Designing a minibinder for a probable zinc-binding protein from Massilia

How does a small helical protein grip a surface where positively charged side chains lie among greasy valines and exposed stretches of backbone? Charges need partners, hydrophobic groups need cover, and backbone needs well-aimed hydrogen bonds. That is the problem posed by this site on a probable zinc-binding domain-containing protein from Massilia.

Target sequence: MDALKKKRGLPPPATALADPRQWSEKSQGSVAASFRTHYTDQAYRCHACRKEALFSAAEQKFVYEVKKTHIDVRRVLCEACWRERRAVQGKIAACEAQWAASKPELALDAAFLSTWRALLLEHHHYGARLNRATSNMLHKLLDRLVEAN

Starting binder, 93 residues: VEDEEDDYEEEAAEHLKAQMRRLNREMSEFMEENGLEESDDEEIKRIRRIIERNKDRAEDFLEMDDDEGREAFKRFLKSMRALFKRLKRLVRR

Structure prediction before any mutation:
């Protein structure tokens, strides 16, 4: 079938020329900055869903030169899981805003408390730090409501 | 509500910070022991400037507070270790 294919190998990873003048100031002063002349396709496995993903050279150029992300930062989530983390983060922010406005009422609302705690755990699944202080507070409030039933 | 312990994530972050503090101490001791603050060698001077510029920047990655930041911290630490290894080779020649 493919003796010629084996001999020639797979296509090399794509590359793109880096323009360090477009990096953030922190990236330009970093240890890594001195030797980075190109971006090369980076295959990785999503930390959440474990599927293979690609951080292409072209996308690296956009992310580091336009979005100004620090050049030491690489992707750990695939696009789909990253979108889900953002969505969960938005829902957590909404819970925090509601809590700040209506704490006495919401402290007695089991549905609100359990939803907020579930969102914190889901956010952690996508690689965000677990806010254990808030998670434990919600758990304790939920336990009090169950005992008072 | 009683303060609860956020110890897993805090311990992981403190572990990374401790590694960076240890590396910074080792680099400072090496440079002092070998008189590198007074070196006229241009490559040694360049490496010292990069180390000084970057020794306190690891915290920026931990402020991201996610897996991307933690992985970037580890990459940063690896880069600093590689730079220190180069410095040591220059001194031993």
């Amino acid at each position: 079938m493919d003796a010629l294919k084996k001999k020639r190998g797979l296509p090399p990873p794509a590359t793109a020329l880096a323009d360090p003048r477009q990096w953030s100031e922190k990236s330009q002063g970093s240890v890594a900055a001195s030797f980075r002349t190109h971006y090369t396709d980076q295959a990785y496995r999503c930390h959440a869903c474990r599927k293979e993903a690609l951080f292409s050279a072209a996308e690296q150029k956009f992310v580091y030169e336009v979005k100004k992300t620090h050049i030491d930062v690489r992707r750990v989530l695939c696009e789909a899981c990253w979108r889900e983390r953002r969505a969960v983060q938005g829902k957590i922010a909404a819970c925090e805003a509601q809590w700040a406005a209506s704490k006495p009422e919401l402290a007695l609302d089991a549905a609100f408390l359990s939803t907020w705690r579930a969102l914190l755990l889901e956010h952690h699944h996508y690689g965000a730090r677990l806010n254990r202080a808030t998670s434990n507070m919600l758990h304790k409030l939920l336990d009090r409501l169950v005992e008072a039933n | 509500v009683e303060d609860e312990e956020d110890d897993y994530e805090e311990e992981a972050a403190e572990h990374l910070k401790a590694q960076m503090r240890r590396l910074n101490r080792e680099m400072s001791e090496f440079m002092e022991e070998n008189g590198l603050e007074e070196s006229d060698d241009e490559e040694i001077k360049r490496i010292r400037r990069i180390i000084e510029r970057n020794k306190d920047r690891a915290e920026d990655f931990l402020e991201m507070d996610d897996d991307e930041g933690r992985e970037a911290f580890k990459r940063f630490l690896k880069s600093m270790r590689a730079l220190f290894k180069r410095l040591k080779r220059l001194v031993r020649r």

All structures and binding outcomes here are computational estimates, and none has been measured.

At the start, the binder's second and fourth helices meet around target Val31, its third helix lies against target Val73, and acidic residues pair with the target's Lys26, Arg85, Arg129 and Arg132. Every mutation is made in the binder, on the best design so far.

1. Q: Good or bad for binding: V1I with E68L? A: Very bad, by prediction. Val1, at the binder's tip, has no lasting contact, while Glu68 in the fourth helix rests on target Val76 and forms a salt bridge with target Arg85. The variant cannot be placed reliably on the target. Leucine's inability to pair with arginine may contribute, but the two mutations are not separated. Both are dropped.

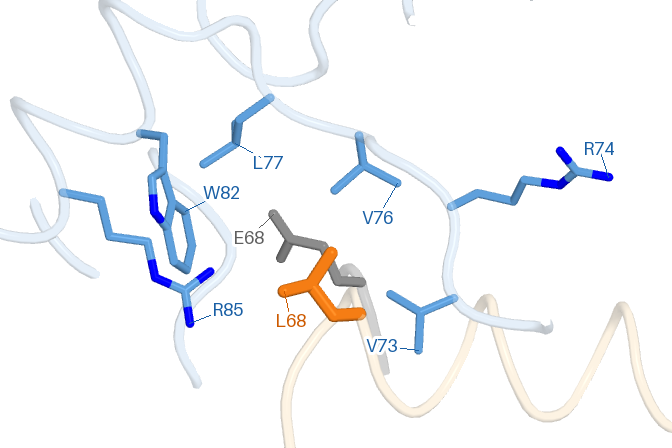
E68L is shown near target Val76 and Arg85, with the old side chain gray, the new one orange and target residues blue. Throughout, dashed lines are the polar contacts of just the one model drawn; the text goes by what most predictions agree on, which may be fewer bonds.

2. Q: If Y8D were made, would binding suffer? A: No, it is predicted to hold steady. Tyr8, in the first helix, only grazes target Arg132, and aspartate makes no lasting contact. An added negative charge seems to offer little without a partner in reach. Tyr8 stays.

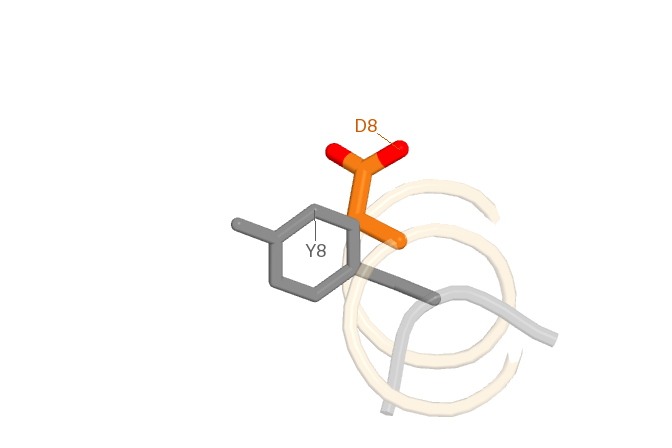
Y8D is shown with the old binder laid onto the new pose, and no target residue is near enough to be drawn.

3. Q: True or false: the variant with D6E and E68W binds less tightly than the best design so far. A: True, it is predicted to bind far less tightly. Asp6, in the opening loop, lies against target Arg132 in a salt bridge, and Glu68 pairs with target Arg85. Glutamate keeps the first charge, whereas tryptophan replaces the second with a bulky double ring. No dependable pose emerges to show which matters, and the pair is discarded.

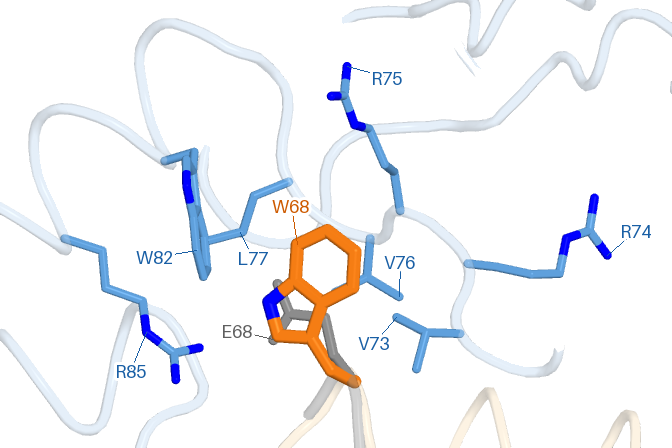
E68W is shown among target residues including Val76, Trp82 and Arg85.

4. Q: Can you tell me whether S79A improves or worsens binding? A: Neither; it looks neutral in the model. Ser79, in the fourth helix, sits against target Val31, and alanine does the same. The hydroxyl appears dispensable, since either small side chain fits beside the valine. The design keeps serine.

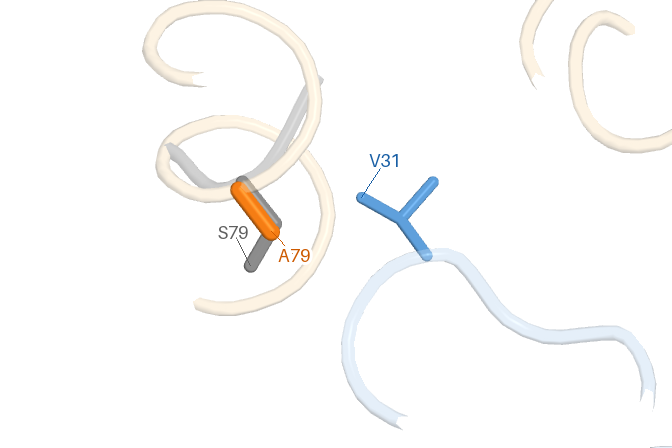
S79A is shown beside target Val31.

5. Q: Good or bad for binding: E10W with D65Y? A: Bad, according to the prediction. Glu10 in the first helix and Asp65 in the loop before the fourth both form salt bridges with target Arg129, and Asp65 adds a backbone-to-backbone hydrogen bond. Trp10 makes no steady contact, and Tyr65 merely leans on the arginine. Binder Arg70 also loses its hydrogen bond to the backbone of target Gly127. Stripping Arg129 of both acidic partners at once is a plausible cause, and neither mutation is kept.

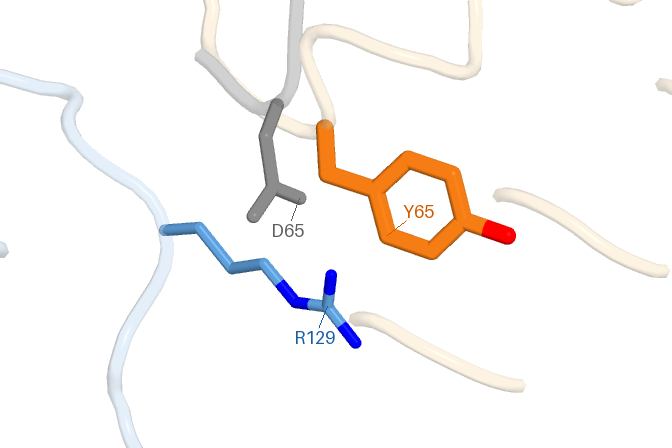
D65Y is shown beside target Arg129.

6. Q: If D6E and A82R were made, would binding suffer? A: No, it is predicted to improve. Glu6 still touches target Arg132 but lacks the salt bridge Asp6 had. In the fourth helix, Ala82 had no steady contact, whereas Arg82 reaches target Phe35, as binder Leu83 now does too. Binder Arg57 slips off target Lys26. Arginine's long chain and flat charged end suit an aromatic ring, so covering Phe35 may explain the gain, though neither mutation is tested alone. Both are carried forward.

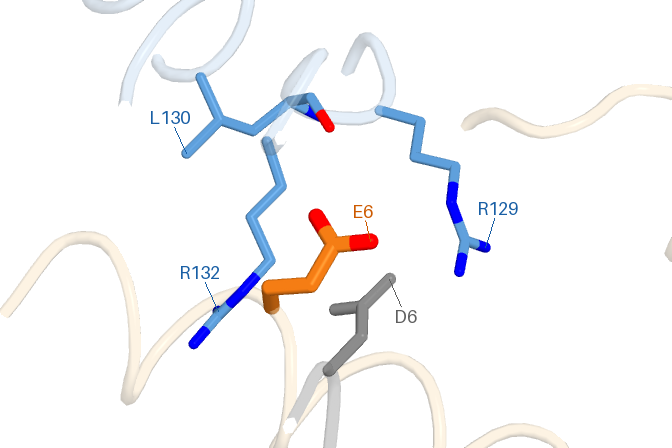
D6E is shown near target Arg129, Leu130 and Arg132, with the old binder laid onto the new pose.

7. Q: True or false: the N54H variant binds less tightly than the best design so far. A: True, and the predicted loss is large. Asn54, in the second helix, hydrogen bonds to the backbone of target Gly29 and nestles against target Ser30 and Val31. With histidine, the model finds no trustworthy arrangement. A ring probably cannot reproduce the compact amide's geometry so close to the backbone. This mutation comes alone, so the loss belongs to it, and Asn54 stays.

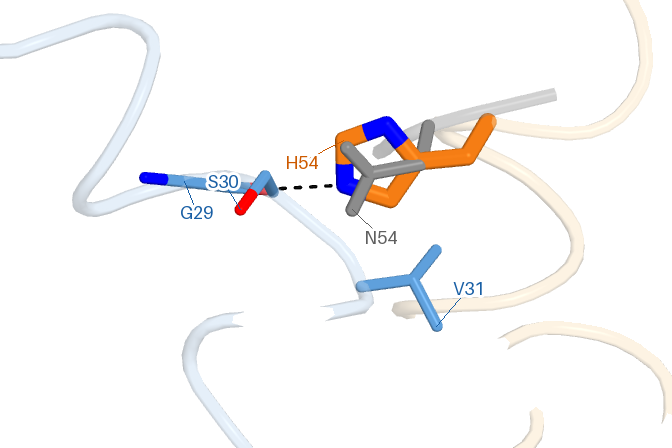
N54H is shown beside target Gly29, Ser30 and Val31.

8. Q: Can you tell me whether D67Q with E68W improves or worsens binding? A: It greatly worsens predicted binding. Asp67, early in the fourth helix, lies on target Gly127 with a hydrogen bond between their backbones, next to Glu68 and its bridge to target Arg85. Both negative charges go, and the pose becomes uncertain. Trp68 has now featured in two large losses, which makes it a suspect without isolating it. Both mutations are dropped.

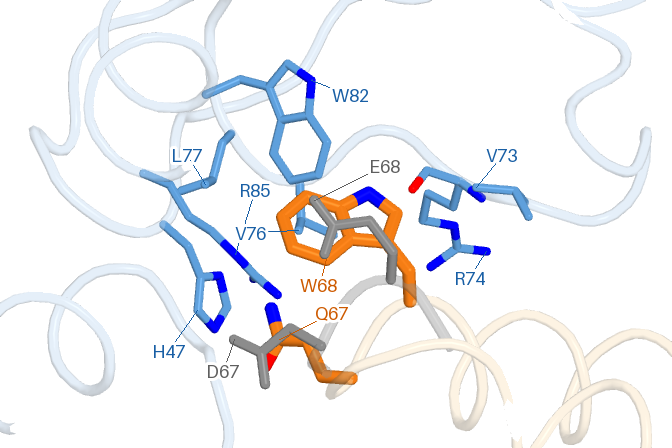
E68W and D67Q are shown near target His47, Val76, Trp82 and Arg85.

9. Q: Good or bad for binding: E10Q with E68Y? A: Neither, by prediction. Gln10 gives up the salt bridge and only brushes target Arg129. Tyr68 loses the bridge to target Arg85 but spreads across the target's Arg74, Arg75, Val76, Trp82 and Arg85, and hydrogen bonds to the backbone of target Leu77. Binder Asp66 and Asp67 take over pairing with Arg85, and Asp67 also meets target Val76. Position 68 therefore need not be acidic, perhaps provided that other contacts compensate. With no net gain, the best design so far stands.

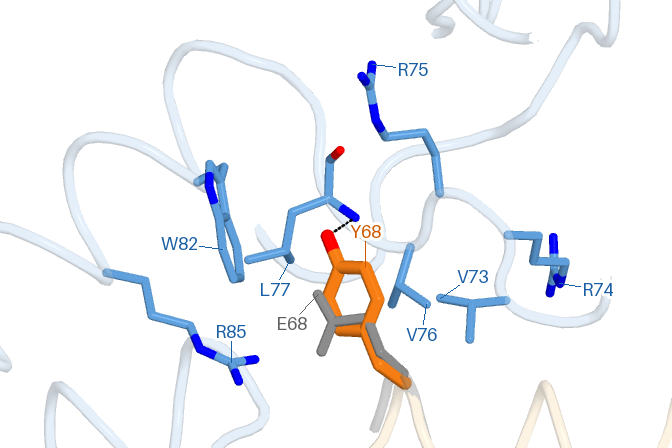
E68Y is shown among target Arg74, Arg75, Val76, Leu77, Trp82 and Arg85.

10. Q: If E6Y and S79F were made, would binding suffer? A: Yes, it is predicted to suffer badly. Glu6 rests on target Arg132 and Ser79 on target Val31, and with rings at both positions no credible complex forms in the model. Since alanine fits at 79, phenylalanine may simply be too large there, although Tyr6 could share the blame. Neither is adopted.

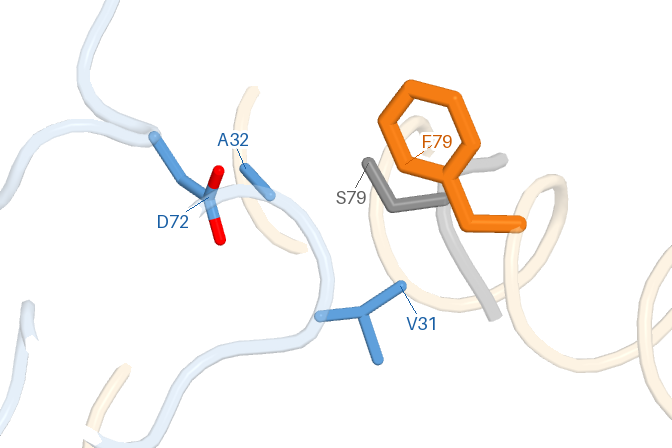
S79F is shown near target Val31, Ala32 and Asp72.

11. Q: True or false: the variant with F61K and E68D binds less tightly than the best design so far. A: True, far less tightly in the prediction. Phe61, in the third helix, covers the target's His70, Asp72 and Val73. Lysine trades that flat surface for a positive charge near an arginine-rich loop, and aspartate at 68 has less reach toward target Arg85 than glutamate. Either could hurt, and the pose is too uncertain to tell. Both are discarded.

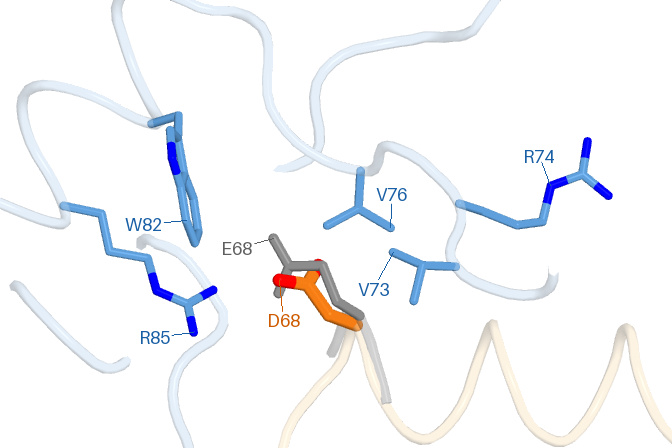
E68D is shown near target Arg74, Val76 and Arg85.

12. Q: Can you tell me whether R75V improves or worsens binding? A: It improves predicted binding. Binder Arg75, in the fourth helix, presses against target Arg74, putting like charges together. Valine keeps that contact without the charge and also touches target Asp72, while binder Met64 loses touch with target Val73. Relief of repulsion is the likely benefit. R75V joins the best design so far.

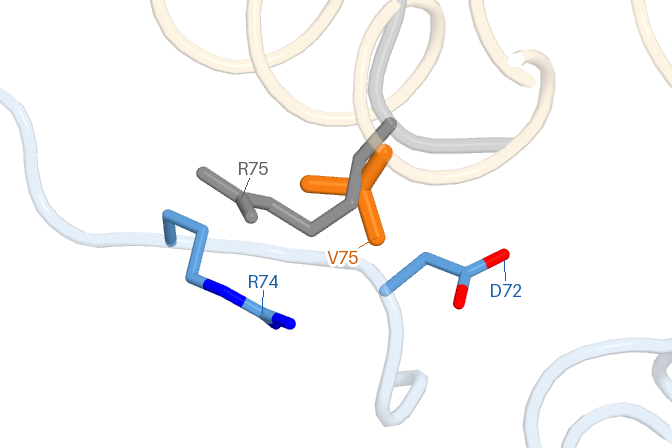
R75V is shown beside target Asp72 and Arg74.

13. Q: Good or bad for binding: E10D? A: Neither good nor bad, the model suggests. Aspartate preserves the salt bridge that Glu10 makes with target Arg129, and binder Met64 regains target Val73. The flexible arginine can apparently accommodate either length of acid. Glu10 stays.

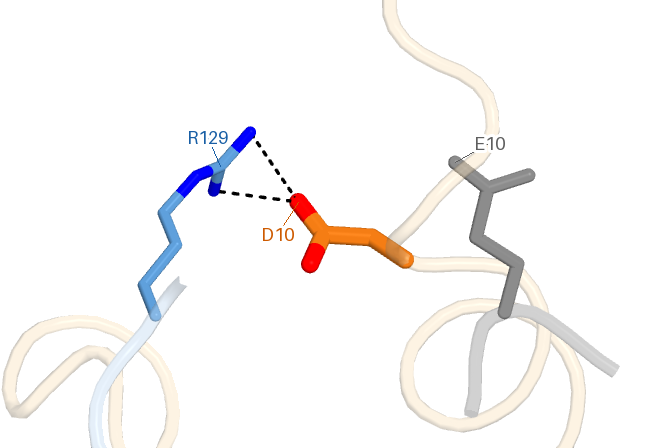
E10D is shown beside target Arg129.

14. Q: If D3E and D67S were made, would binding suffer? A: Yes, it is predicted to weaken. Asp3, in the opening loop, skims target Arg132, and Glu3 has no steady contact. Ser67 keeps its hold on target Gly127, backbone hydrogen bond included, but lacks the hydrogen bond that Asp67 now makes to target His47. Losing a negative charge near target Arg85 may matter, but the cause is not isolated. Both mutations are dropped.

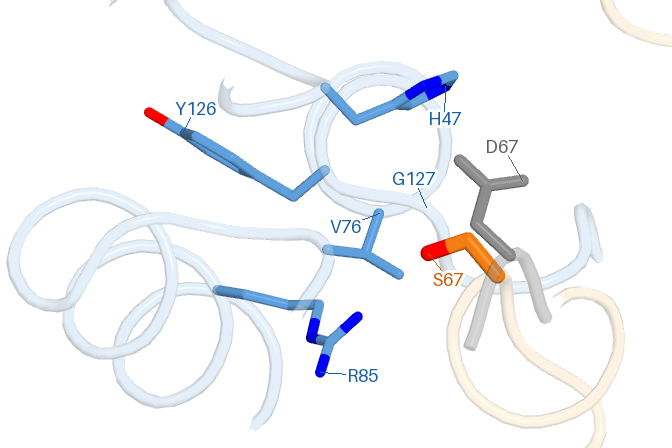
D67S is shown near target His47, Arg85 and Gly127.

15. Q: True or false: the variant with D3P and D66N binds less tightly than the best design so far. A: False; it is predicted to bind more tightly. Pro3 loses the faint contact of Asp3 with target Arg132. In the loop before the fourth helix, Asn66 grazes target Gly127, Ala128 and Arg129 just as Asp66 did. Binder Asp67 loses its bond to target His47, so that bond seems inessential. The contacts do not explain the gain. Both mutations are carried forward.

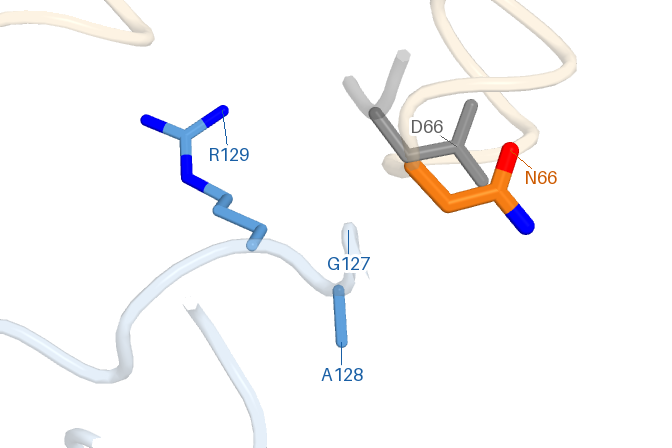
D66N is shown beside target Gly127, Ala128 and Arg129.

16. Q: Can you tell me whether D65E with F84L improves or worsens binding? A: Neither; predicted binding is about the same. Glu65 lies against target Arg129 without the salt bridge or backbone hydrogen bond of Asp65. Position 84, in the fourth helix, has no steady target contact with either side chain. Binder Asn66 settles on target Ala128 and binder Asp67 regains target His47, while target Lys26 loses its bridge to binder Asp60 and has binder Arg57's like charge nearby. These shifts may roughly cancel, and neither mutation is kept.

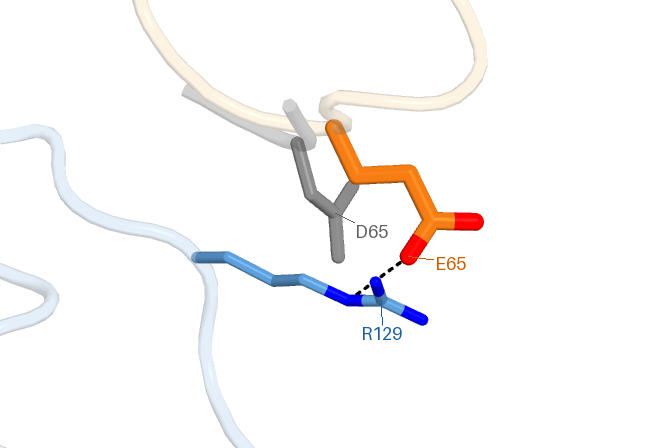
D65E is shown beside target Arg129, with the old binder laid onto the new pose.

The best design overall comes from trial 15 and carries D3P, D6E, D66N, R75V and A82R. It is predicted to bind far better than the starting design, with a confidently modelled interface.

Final sequence: VEPEEEDYEEEAAEHLKAQMRRLNREMSEFMEENGLEESDDEEIKRIRRIIERNKDRAEDFLEMDNDEGREAFKVFLKSMRRLFKRLKRLVRR

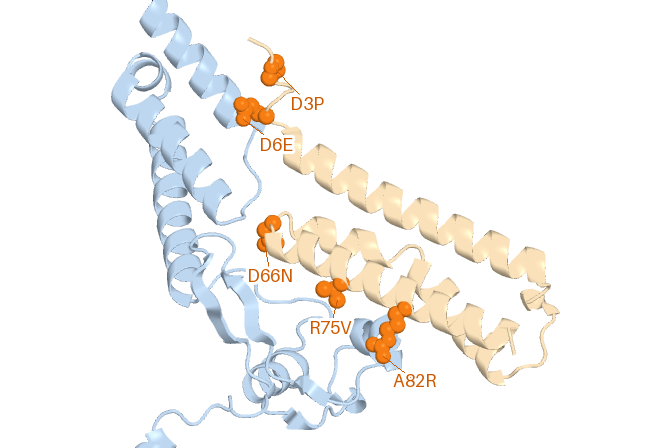
The whole final complex is shown with the target pale blue, the binder pale orange and the side chains that differ from the start as orange spheres.

So what does this target want? Around target Val31, the predictions favor a close fit from binder Ile50, Met80 and Leu83, with a small side chain at 79. They favor asparagine at 54, which joins binder Arg53 in hydrogen bonding to the backbone of target Gly29. Binder Arg82 and Leu83 cover target Phe35. Along the target loop from His70 to Arg74, the favored design offers hydrophobic side chains: Phe61, Met64, Ala72 and Val75.

Elsewhere the predictions favor acids facing the target's positive charges: binder Asp7 and Glu9 at Arg132, Glu10 and Asp65 at Arg129, Asp60 at Lys26, and Glu68 at Arg85. Binder Asp65 and Asp67 also bond backbone to backbone with target Arg129 and Gly127. Some salt bridges can be traded away, as the variant with Gln10 and Tyr68 suggests.

The clearest things to avoid, by prediction, are histidine at 54 and arginine at 75, opposite target Arg74. Paired mutations warn less definitely against bulk at 79, lysine at 61, glutamine or serine at 67, leucine, tryptophan or aspartate at 68, and removing both acidic partners of target Arg129.